Side-chain substitutions at an antibody interface with a bacterial DUF5655 protein

The site on this bacterial DUF5655 domain-containing protein posed a problem of mixed chemistry. Aromatic rings lay among lysines and acidic residues, so a binder had to cover nonpolar surface while leaving charged groups access to water or a polar partner.

The target sequence was: MNNPNVDEFLSSLKTFLKNYLTQYKIDFLIKTPKSLKANIHLNEKFFIAVRYNARNGRMDFSLIQDNKRIFGYDNLKEWHYHPYKNPSEHISCDKPSTDKILYEIKKVFEAAK

The starting antibody Fv was: VH: QVQLQESGPGLVKPSETLSLTCTVSGFSVRGYFLHWVRQAPGKGLEWLGVILLSGITVYNTPFTSRLTISVDTSKNQFSLKLSSVTAADTAVYYCARDNIGYFDHWGQGTLVTVSS VL: EIVLTQSPDFQSVTPKEKVTITCRASQSVIKFLHWYQQKPDQSPKLLIKHVSTLQSGIPSRFSGSGSGTDFTLTINSLEAEDAATYYCQQGFYQPFTFGQGTKLEIK

In silico complex, binder last:
Amino acid sequence: MNNPNVDEFLSSLKTFLKNYLTQYKIDFLIKTPKSLKANIHLNEKFFIAVRYNARNGRMDFSLIQDNKRIFGYDNLKEWHYHPYKNPSEHISCDKPSTDKILYEIKKVFEAAK
Amino acid sequence: QVQLQESGPGLVKPSETLSLTCTVSGFSVRGYFLHWVRQAPGKGLEWLGVILLSGITVYNTPFTSRLTISVDTSKNQFSLKLSSVTAADTAVYYCARDNIGYFDHWGQGTLVTVSS
Amino acid sequence: EIVLTQSPDFQSVTPKEKVTITCRASQSVIKFLHWYQQKPDQSPKLLIKHVSTLQSGIPSRFSGSGSGTDFTLTINSLEAEDAATYYCQQGFYQPFTFGQGTKLEIK
Repeated sequence: MNNPNVDEFLSSLKTFLKNYLTQYKIDFLIKTPKSLKANIHLNEKFFIAVRYNARNGRMDFSLIQDNKRIFGYDNLKEWHYHPYKNPSEHISCDKPSTDKILYEIKKVFEAAK
Repeated sequence: QVQLQESGPGLVKPSETLSLTCTVSGFSVRGYFLHWVRQAPGKGLEWLGVILLSGITVYNTPFTSRLTISVDTSKNQFSLKLSSVTAADTAVYYCARDNIGYFDHWGQGTLVTVSS
Repeated sequence: EIVLTQSPDFQSVTPKEKVTITCRASQSVIKFLHWYQQKPDQSPKLLIKHVSTLQSGIPSRFSGSGSGTDFTLTINSLEAEDAATYYCQQGFYQPFTFGQGTKLEIK
């Protein structure tokens, strides 16, 4: 399975953003063929921090309010951590789709703003 | 297998608090937005509210002063409390799992009657 | 708040006929419009998600179409088991809202 390069990842991400957000501005902090660090600003107080590494497929989507993470997904915690402090908790075995991630971020943003 | 099951008292006195629990299996309450929906006898479906993954709750406007939705991750449950009930709160109460804007799984529903 | 208005409220239908139920939203919900079937004393059952995507296990005689504010549920060649109440629901705006329901009966 091939990880998309940053341009492919970003093109796909922009398509999803149009389906879930009415306005946003993308601020690129790092953009190379293999690494993306971007902030997607929703308004003055909220942005989505997006981190992608094409070498290993690591992803992080974090909703930030006033410099504080209030919600997010990453595949490091989702795939490598079992909740051994709370073994009765179940984490879905399925990888969340980009649709699910952005839908959930949208709902949290709307409720928090 | 995804399952949701409502439980709680079927009879509640007027002015008291209606309290229900939804026990889920086959998925974690930490993984999905979880909603309460009710249906008065012979009437349509009425959305009550949701608890989001961040812990933020959103309630339908008529219920903002009376409704509390909470989650207990250690028991894989979420709950509803509706205070100051009247006969108008008599309904079948459903818990439901949100999957990108639609409810893909519902509990079987529990009838709560508000009567003296 | 988004109001969903279904039409008709009630319809008595002969088996094997085509049935069309409409749902009109007071504002665009893009593709976040879903359809449920509810039989007496049962939970609602998801039929169609995101306008036109048939839920797994639902017969192909059910279909959905539309966009924005105008949506349609179609049942091709109605069967006796399709007697039920049908609801549309939007999930784009909070609060989530349901249509008032359409009751289908078999003649």

All structures and effects on binding were computed rather than measured, each outcome reflecting how a modelled interface was judged. Numbering runs sequentially along each chain, and residues without a heavy-chain or light-chain label belong to the target. Each variant was made from and compared with the working design, the best up to that point.

Heavy-chain D to M at position 98 was combined with light-chain F to T at position 32 and F to W at position 92, and predicted affinity worsened greatly. Originally, heavy-chain D98 hydrogen-bonded to Y103, light-chain F32 rested against Y20, and light-chain F92 made backbone hydrogen bonds to K106 and K107. Methionine could not reproduce aspartate's polar chemistry, but the variant could not be placed reliably on the target, so the cause stayed unresolved. The starting design was retained.

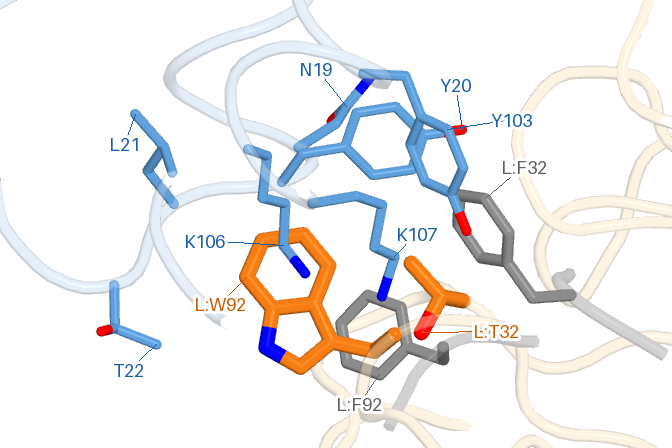
Light-chain F to W at position 92 and F to T at position 32 are shown near Y20, K106 and K107, with old side chains gray, new ones orange and target residues blue. Only one of the repeated predictions is pictured each time, with dashes for its possible hydrogen bonds; the text counts only contacts that most of the models share.

After light-chain Q to N at position 94, the modelled interface was plausibly more stable. Glutamine had lain against K107, whereas asparagine only grazed K107 and E110. A shorter amide may have fitted more easily beside these charged residues, although the contacts did not explain the gain. This variant became the working design.

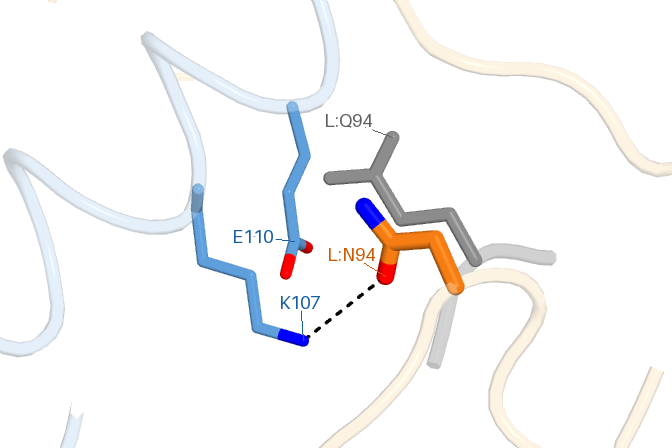
Light-chain Q to N at position 94 is shown with K107 and E110.

The binder was changed by heavy-chain G to A at position 31 and light-chain G to N at position 91, and the predicted result was impaired binding. Heavy-chain A31 kept the backbone hydrogen bond to K100. Light-chain N91 lost the one to K107 and only brushed Y20, Y103 and K107. The light-chain loop may have lacked room for a side chain, but neither substitution was tested alone, and both were dropped.

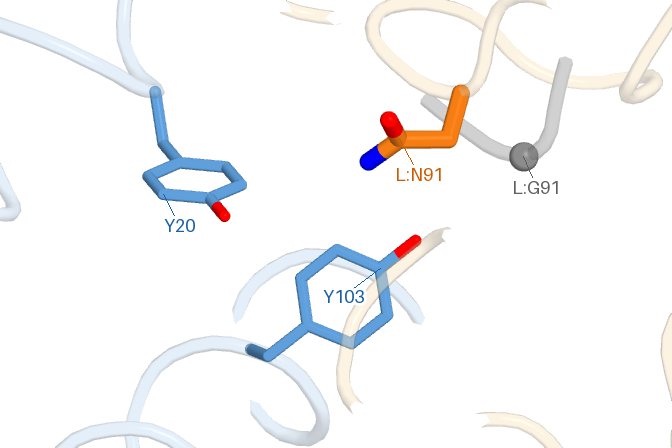
Light-chain G to N at position 91 is shown with Y20 and Y103.

Light-chain I to V at position 30 was evaluated, and the computed call was neutral. Isoleucine had made glancing contact with K18 and N19, and valine retained it with N19 only. Removing one carbon from such a loosely engaged side chain probably cost little. The working design kept isoleucine.

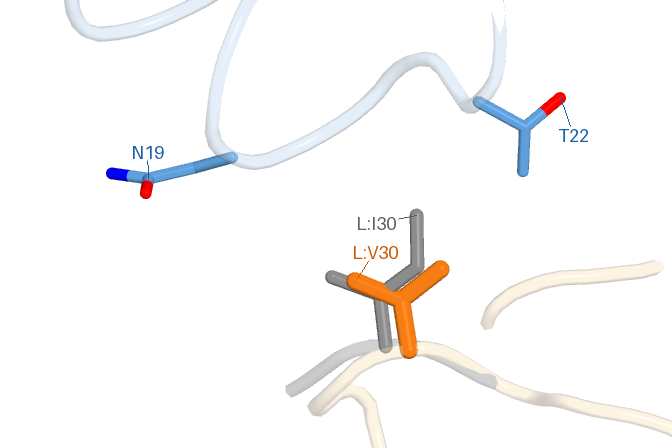
Light-chain I to V at position 30 is shown near N19 and T22, with the old binder laid onto the new pose.

With light-chain N to E at position 94, the variant was predicted to bind far worse. Asparagine had sat at the edge of K107 and E110, but no dependable complex emerged with glutamate. Its longer reach may have brought a negative charge too near E110, an inference that could not be checked against contacts. Asparagine stayed.

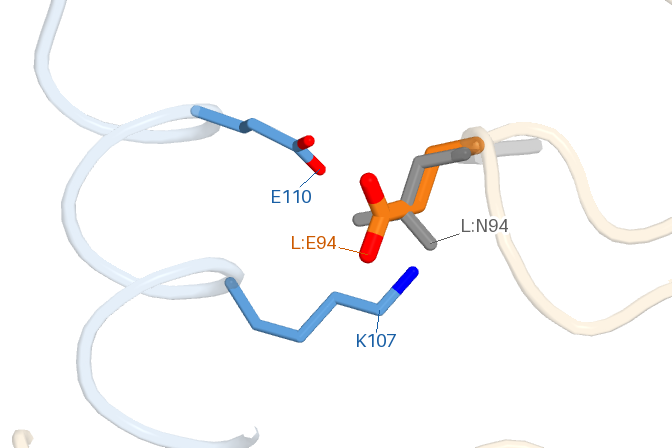
Light-chain N to E at position 94 is shown near K107 and E110, with the variant laid onto the earlier pose.

Heavy-chain L to I at position 53 left predicted affinity about the same. Leucine had leaned against Y81, and isoleucine also reached F71 and E104. This partly aromatic patch apparently accepted either branched hydrocarbon, with no evident benefit from the added contacts. Leucine was retained.

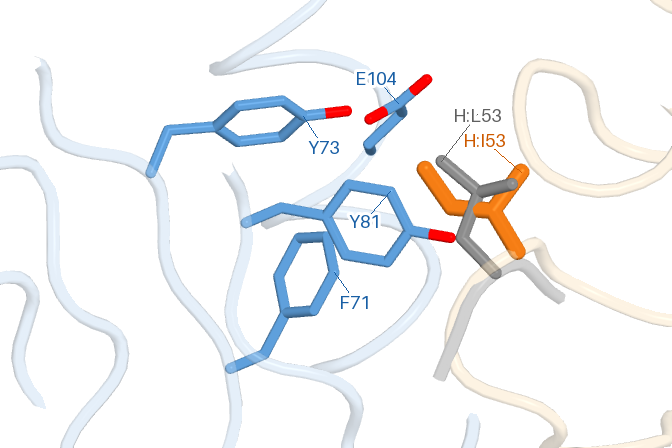
Heavy-chain L to I at position 53 is shown with F71, Y73, Y81 and E104.

After heavy-chain S to A at position 54, with light-chain F to L at position 32 and F to N at position 92, the modelled interface was plausibly more stable. Heavy-chain A54 kept F71 but exchanged serine's contacts with Y84 for contact with Y81 and a backbone hydrogen bond to E104. Light-chain L32 still covered Y20. Light-chain N92 gave up the ring's packing against T22 and K106, kept the backbone bonds to K106 and K107, and added hydrogen bonds to K106 and the Y20 backbone. The new polar bonds may have helped, but no single substitution could be credited. All three entered the working design.

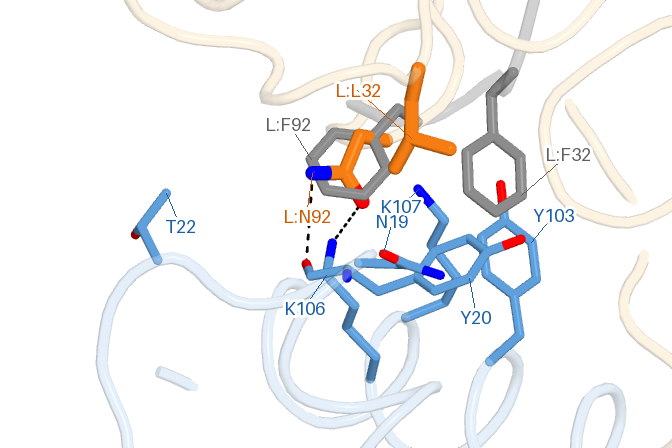
Light-chain F to N at position 92 and F to L at position 32 are shown with Y20, T22, K106 and K107.

Heavy-chain Y to F at position 32 and L to F at position 52 were introduced with light-chain Y to F at position 93, and a predicted impairment followed. Heavy-chain F32 largely lost tyrosine's contact with K100, while heavy-chain F52 reached K107 as well as E104. Light-chain position 93 remained peripheral. Elsewhere, heavy-chain I56 left Y84 and light-chain N94 lost a hydrogen bond to K107. These losses may have outweighed the added packing, and the set was discarded.

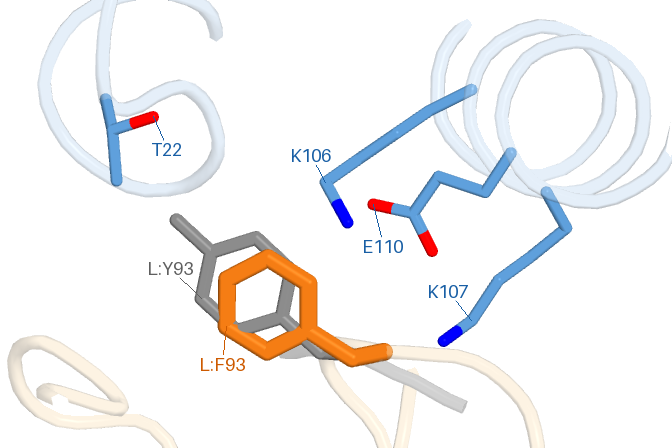
Light-chain Y to F at position 93 is shown with T22, K106, K107 and E110.

Light-chain I to G at position 30 and L to Y at position 32 were evaluated together, and the computed call was unfavorable. Isoleucine had by then spanned N19 through T22, whereas glycine scarcely reached N19. Tyrosine kept leucine's contact with Y20 and added N19, but the binder shifted, and heavy-chain Y32 and F33 lost K100. Accommodating the ring beside a trimmed neighbor may have displaced the interface. Neither substitution was kept.

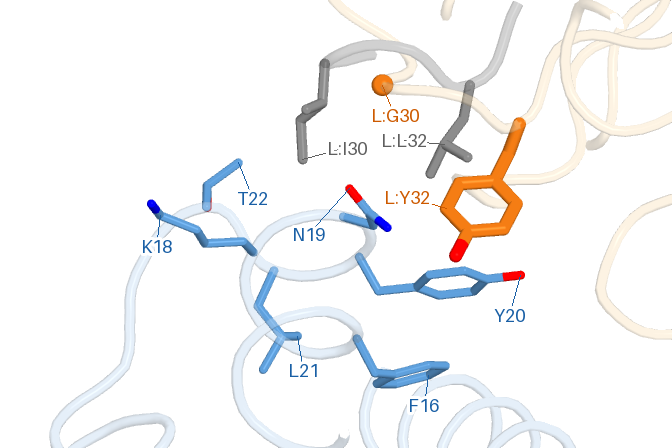
Light-chain I to G at position 30 and L to Y at position 32 are shown with N19, Y20, L21 and T22.

With heavy-chain G to S at position 31 and light-chain N to F at position 92, the variant was predicted to bind about as well as the working design. Serine preserved the backbone bond to K100. Phenylalanine traded asparagine's side-chain hydrogen bonds and the backbone bond to K107 for packing across Y20, L21 and T22. Light-chain I30 withdrew from those same residues, suggesting that one side chain had merely replaced another there. The working design was unchanged.

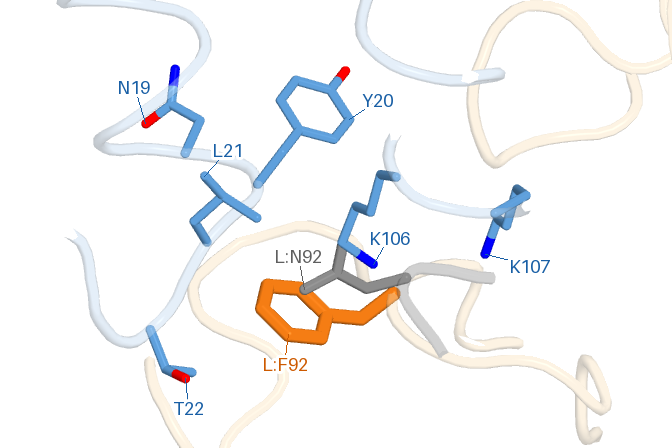
Light-chain N to F at position 92 is shown with Y20, L21, T22 and K106.

Light-chain I to G at position 30, L to N at position 32 and Y to I at position 93 roughly maintained predicted affinity. Glycine gave up isoleucine's contacts, and light-chain position 93 stayed marginal. Light-chain N32 still lay against Y20 and added a hydrogen bond to the N19 backbone, perhaps offsetting both the lost packing and a bond lost between light-chain N92 and Y20. Glycine was thus tolerated in this combination, though the variant was not adopted.

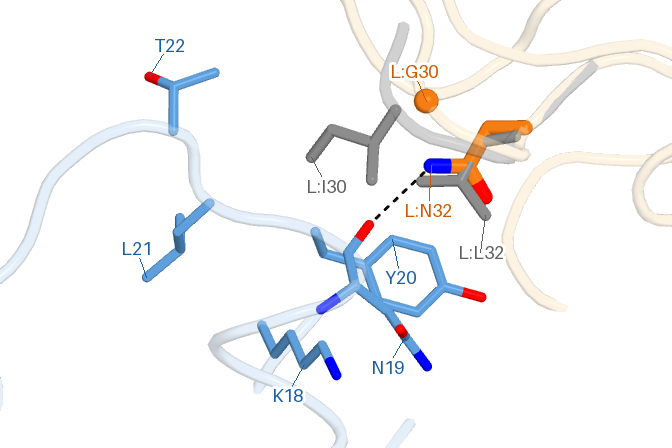
Light-chain I to G at position 30 and L to N at position 32 are shown with N19, Y20, L21 and T22.

After heavy-chain F to P at position 33 and light-chain N to F at position 92, the modelled interface was plausibly more stable. Heavy-chain F33 had contacted K100, Y103 and E104, whereas proline met only E104. Nearby, heavy-chain R30 gained a salt bridge with E89, a backbone hydrogen bond to Y81 and contact with I91. Light-chain F92 replaced the amide's hydrogen bonds with packing across Y20, T22 and K106, and kept its backbone bonds. Proline's compact, constrained ring may have positioned its loop more favorably. The earlier neutral variant with light-chain F92 was consistent with this, but proline was never tested alone. Both substitutions were carried forward.

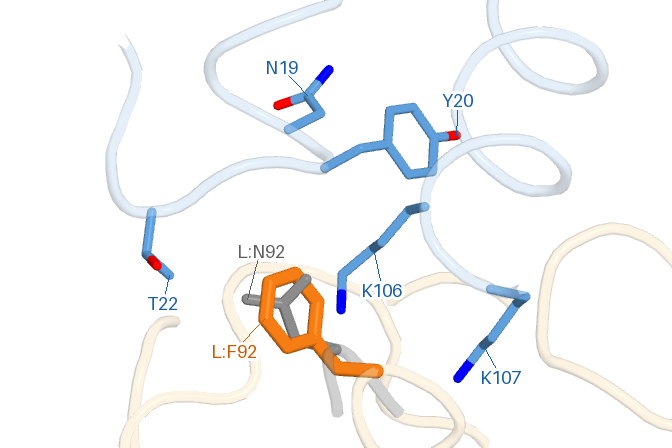
Light-chain N to F at position 92 is shown with Y20, T22, K106 and K107.

The binder was altered by heavy-chain L to M at position 53, and the predicted consequence was impaired binding. Leucine had nestled against F71, Y81 and E104. Methionine kept the latter two but left F71 for Y73 and K100. Heavy-chain R30 lost its salt bridge with E89, heavy-chain P33 left E104, and heavy-chain A54 lost its packing against Y84. The longer, unbranched side chain seemed to gain contacts at its neighbors' expense, and leucine stayed.

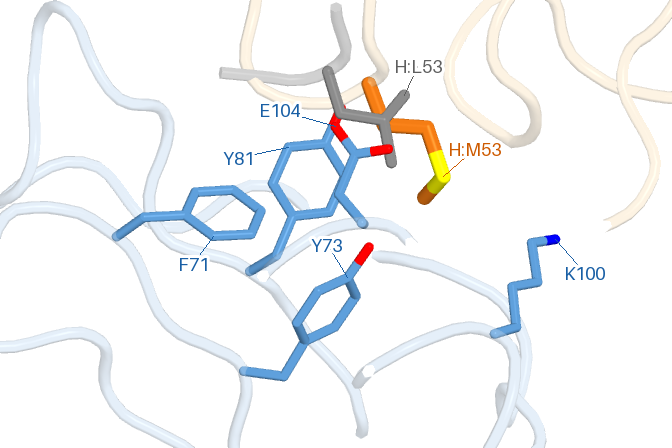
Heavy-chain L to M at position 53 is shown with F71, Y73, Y81, K100 and E104.

Light-chain N to D at position 94 was assessed, and the computed call was neutral. Where asparagine had only skimmed K107 and E110, aspartate formed a salt bridge with K107. That lysine, however, lost its hydrogen bonds to the backbones of light-chain G91 and F92 and its contact with light-chain F96, probably cancelling the gain. Negative charge alone therefore did not explain the earlier glutamate result. Asparagine was retained.

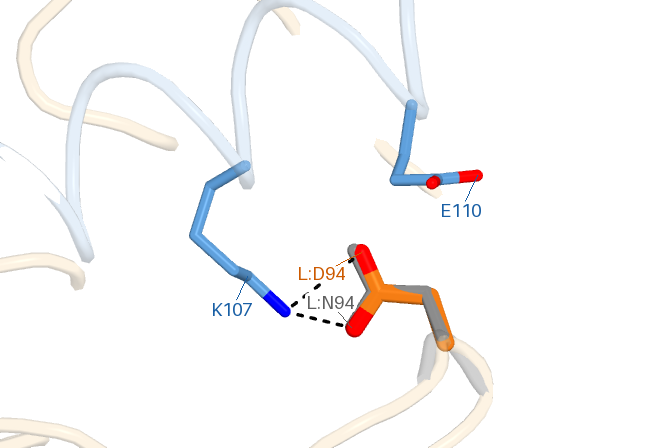
Light-chain N to D at position 94 is shown with K107 and E110.

With heavy-chain D to F at position 98 and I to V at position 100, plus light-chain F to L at position 92, the variant was predicted to bind worse. Heavy-chain F98 touched Y103 without aspartate's hydrogen bond, and the backbone bond to Y103 passed from heavy-chain G101 to light-chain G91. Valine no longer reached D99. Light-chain L92 kept its backbone bonds but lost the ring's contacts with Y20, T22 and K106. Either the polar or the nonpolar losses could have been responsible, and the set was rejected.

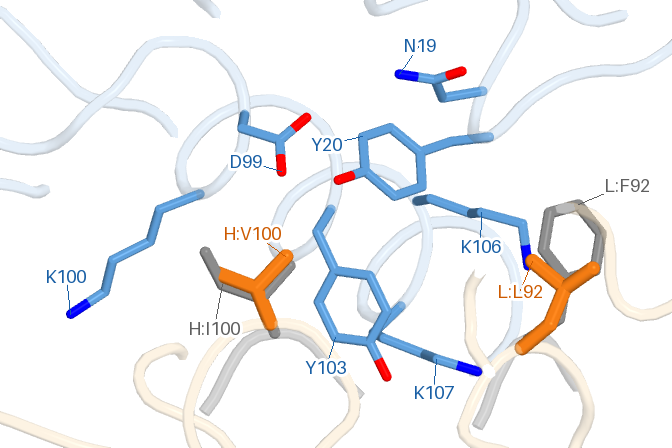
Light-chain F to L at position 92 and heavy-chain I to V at position 100 are shown with Y20, D99, Y103 and K106.

Heavy-chain L to G at position 53 was paired with light-chain N to L at position 94, and predicted affinity worsened. Glycine surrendered the packing against F71, Y81 and E104, making only a backbone bond to E104, and heavy-chain R30 lost its hold on Y81, E89 and I91. Light-chain L94 engaged K107 more closely than asparagine had and made a backbone bond to E110, apparently without compensating. Neither substitution was kept.

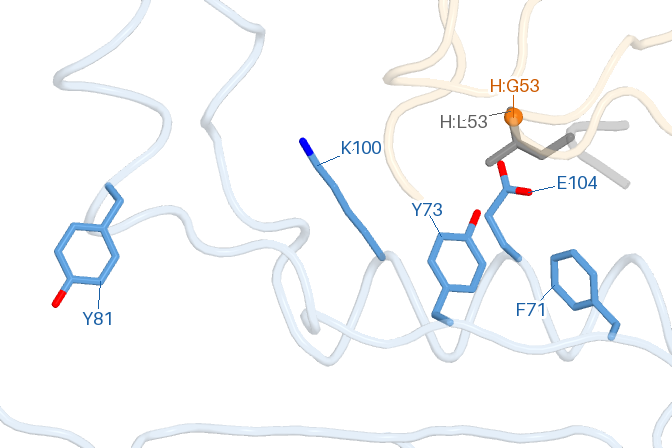
Heavy-chain L to G at position 53 is shown with F71, Y73, Y81 and E104.

The best design overall carried heavy-chain P33 and A54 and light-chain L32 and N94, with light-chain position 92 back at its original phenylalanine. It was predicted to bind far better than the start, and its interface was modelled with confidence.

Its sequence was: VH: QVQLQESGPGLVKPSETLSLTCTVSGFSVRGYPLHWVRQAPGKGLEWLGVILLAGITVYNTPFTSRLTISVDTSKNQFSLKLSSVTAADTAVYYCARDNIGYFDHWGQGTLVTVSS VL: EIVLTQSPDFQSVTPKEKVTITCRASQSVIKLLHWYQQKPDQSPKLLIKHVSTLQSGIPSRFSGSGSGTDFTLTINSLEAEDAATYYCQQGFYNPFTFGQGTKLEIK

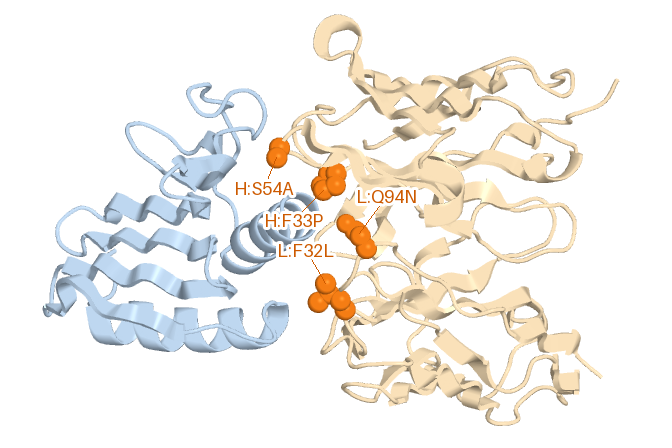
The whole final complex is shown with the target pale blue, the binder pale orange and side chains that differ from the start as orange spheres.

On the heavy chain, the predictions favored a branched hydrophobic residue at position 53 against F71 and Y81, a small neighbor at position 54 beside Y84, and arginine at position 30 within reach of E89. Proline at heavy-chain position 33 was favored in combination. Heavy-chain D98, I100 and G101 supplied Y103 with hydrogen bonds and nonpolar cover. On the light chain, the favored arrangement placed leucine at position 32 against Y20, phenylalanine or asparagine at position 92, and a short polar residue at position 94. The backbones of light-chain G91 and F92, aided by the ring of light-chain F96, together held K106 and K107.

The predictions disfavored glutamate at light-chain position 94 and methionine at heavy-chain position 53. Less directly, combined variants argued against a hydrophobic replacement for heavy-chain D98, glycine at heavy-chain position 53, asparagine at light-chain position 91 and tyrosine at light-chain position 32. Overall, they favored covering the target's aromatic rings while offering its lysines backbone hydrogen bonds.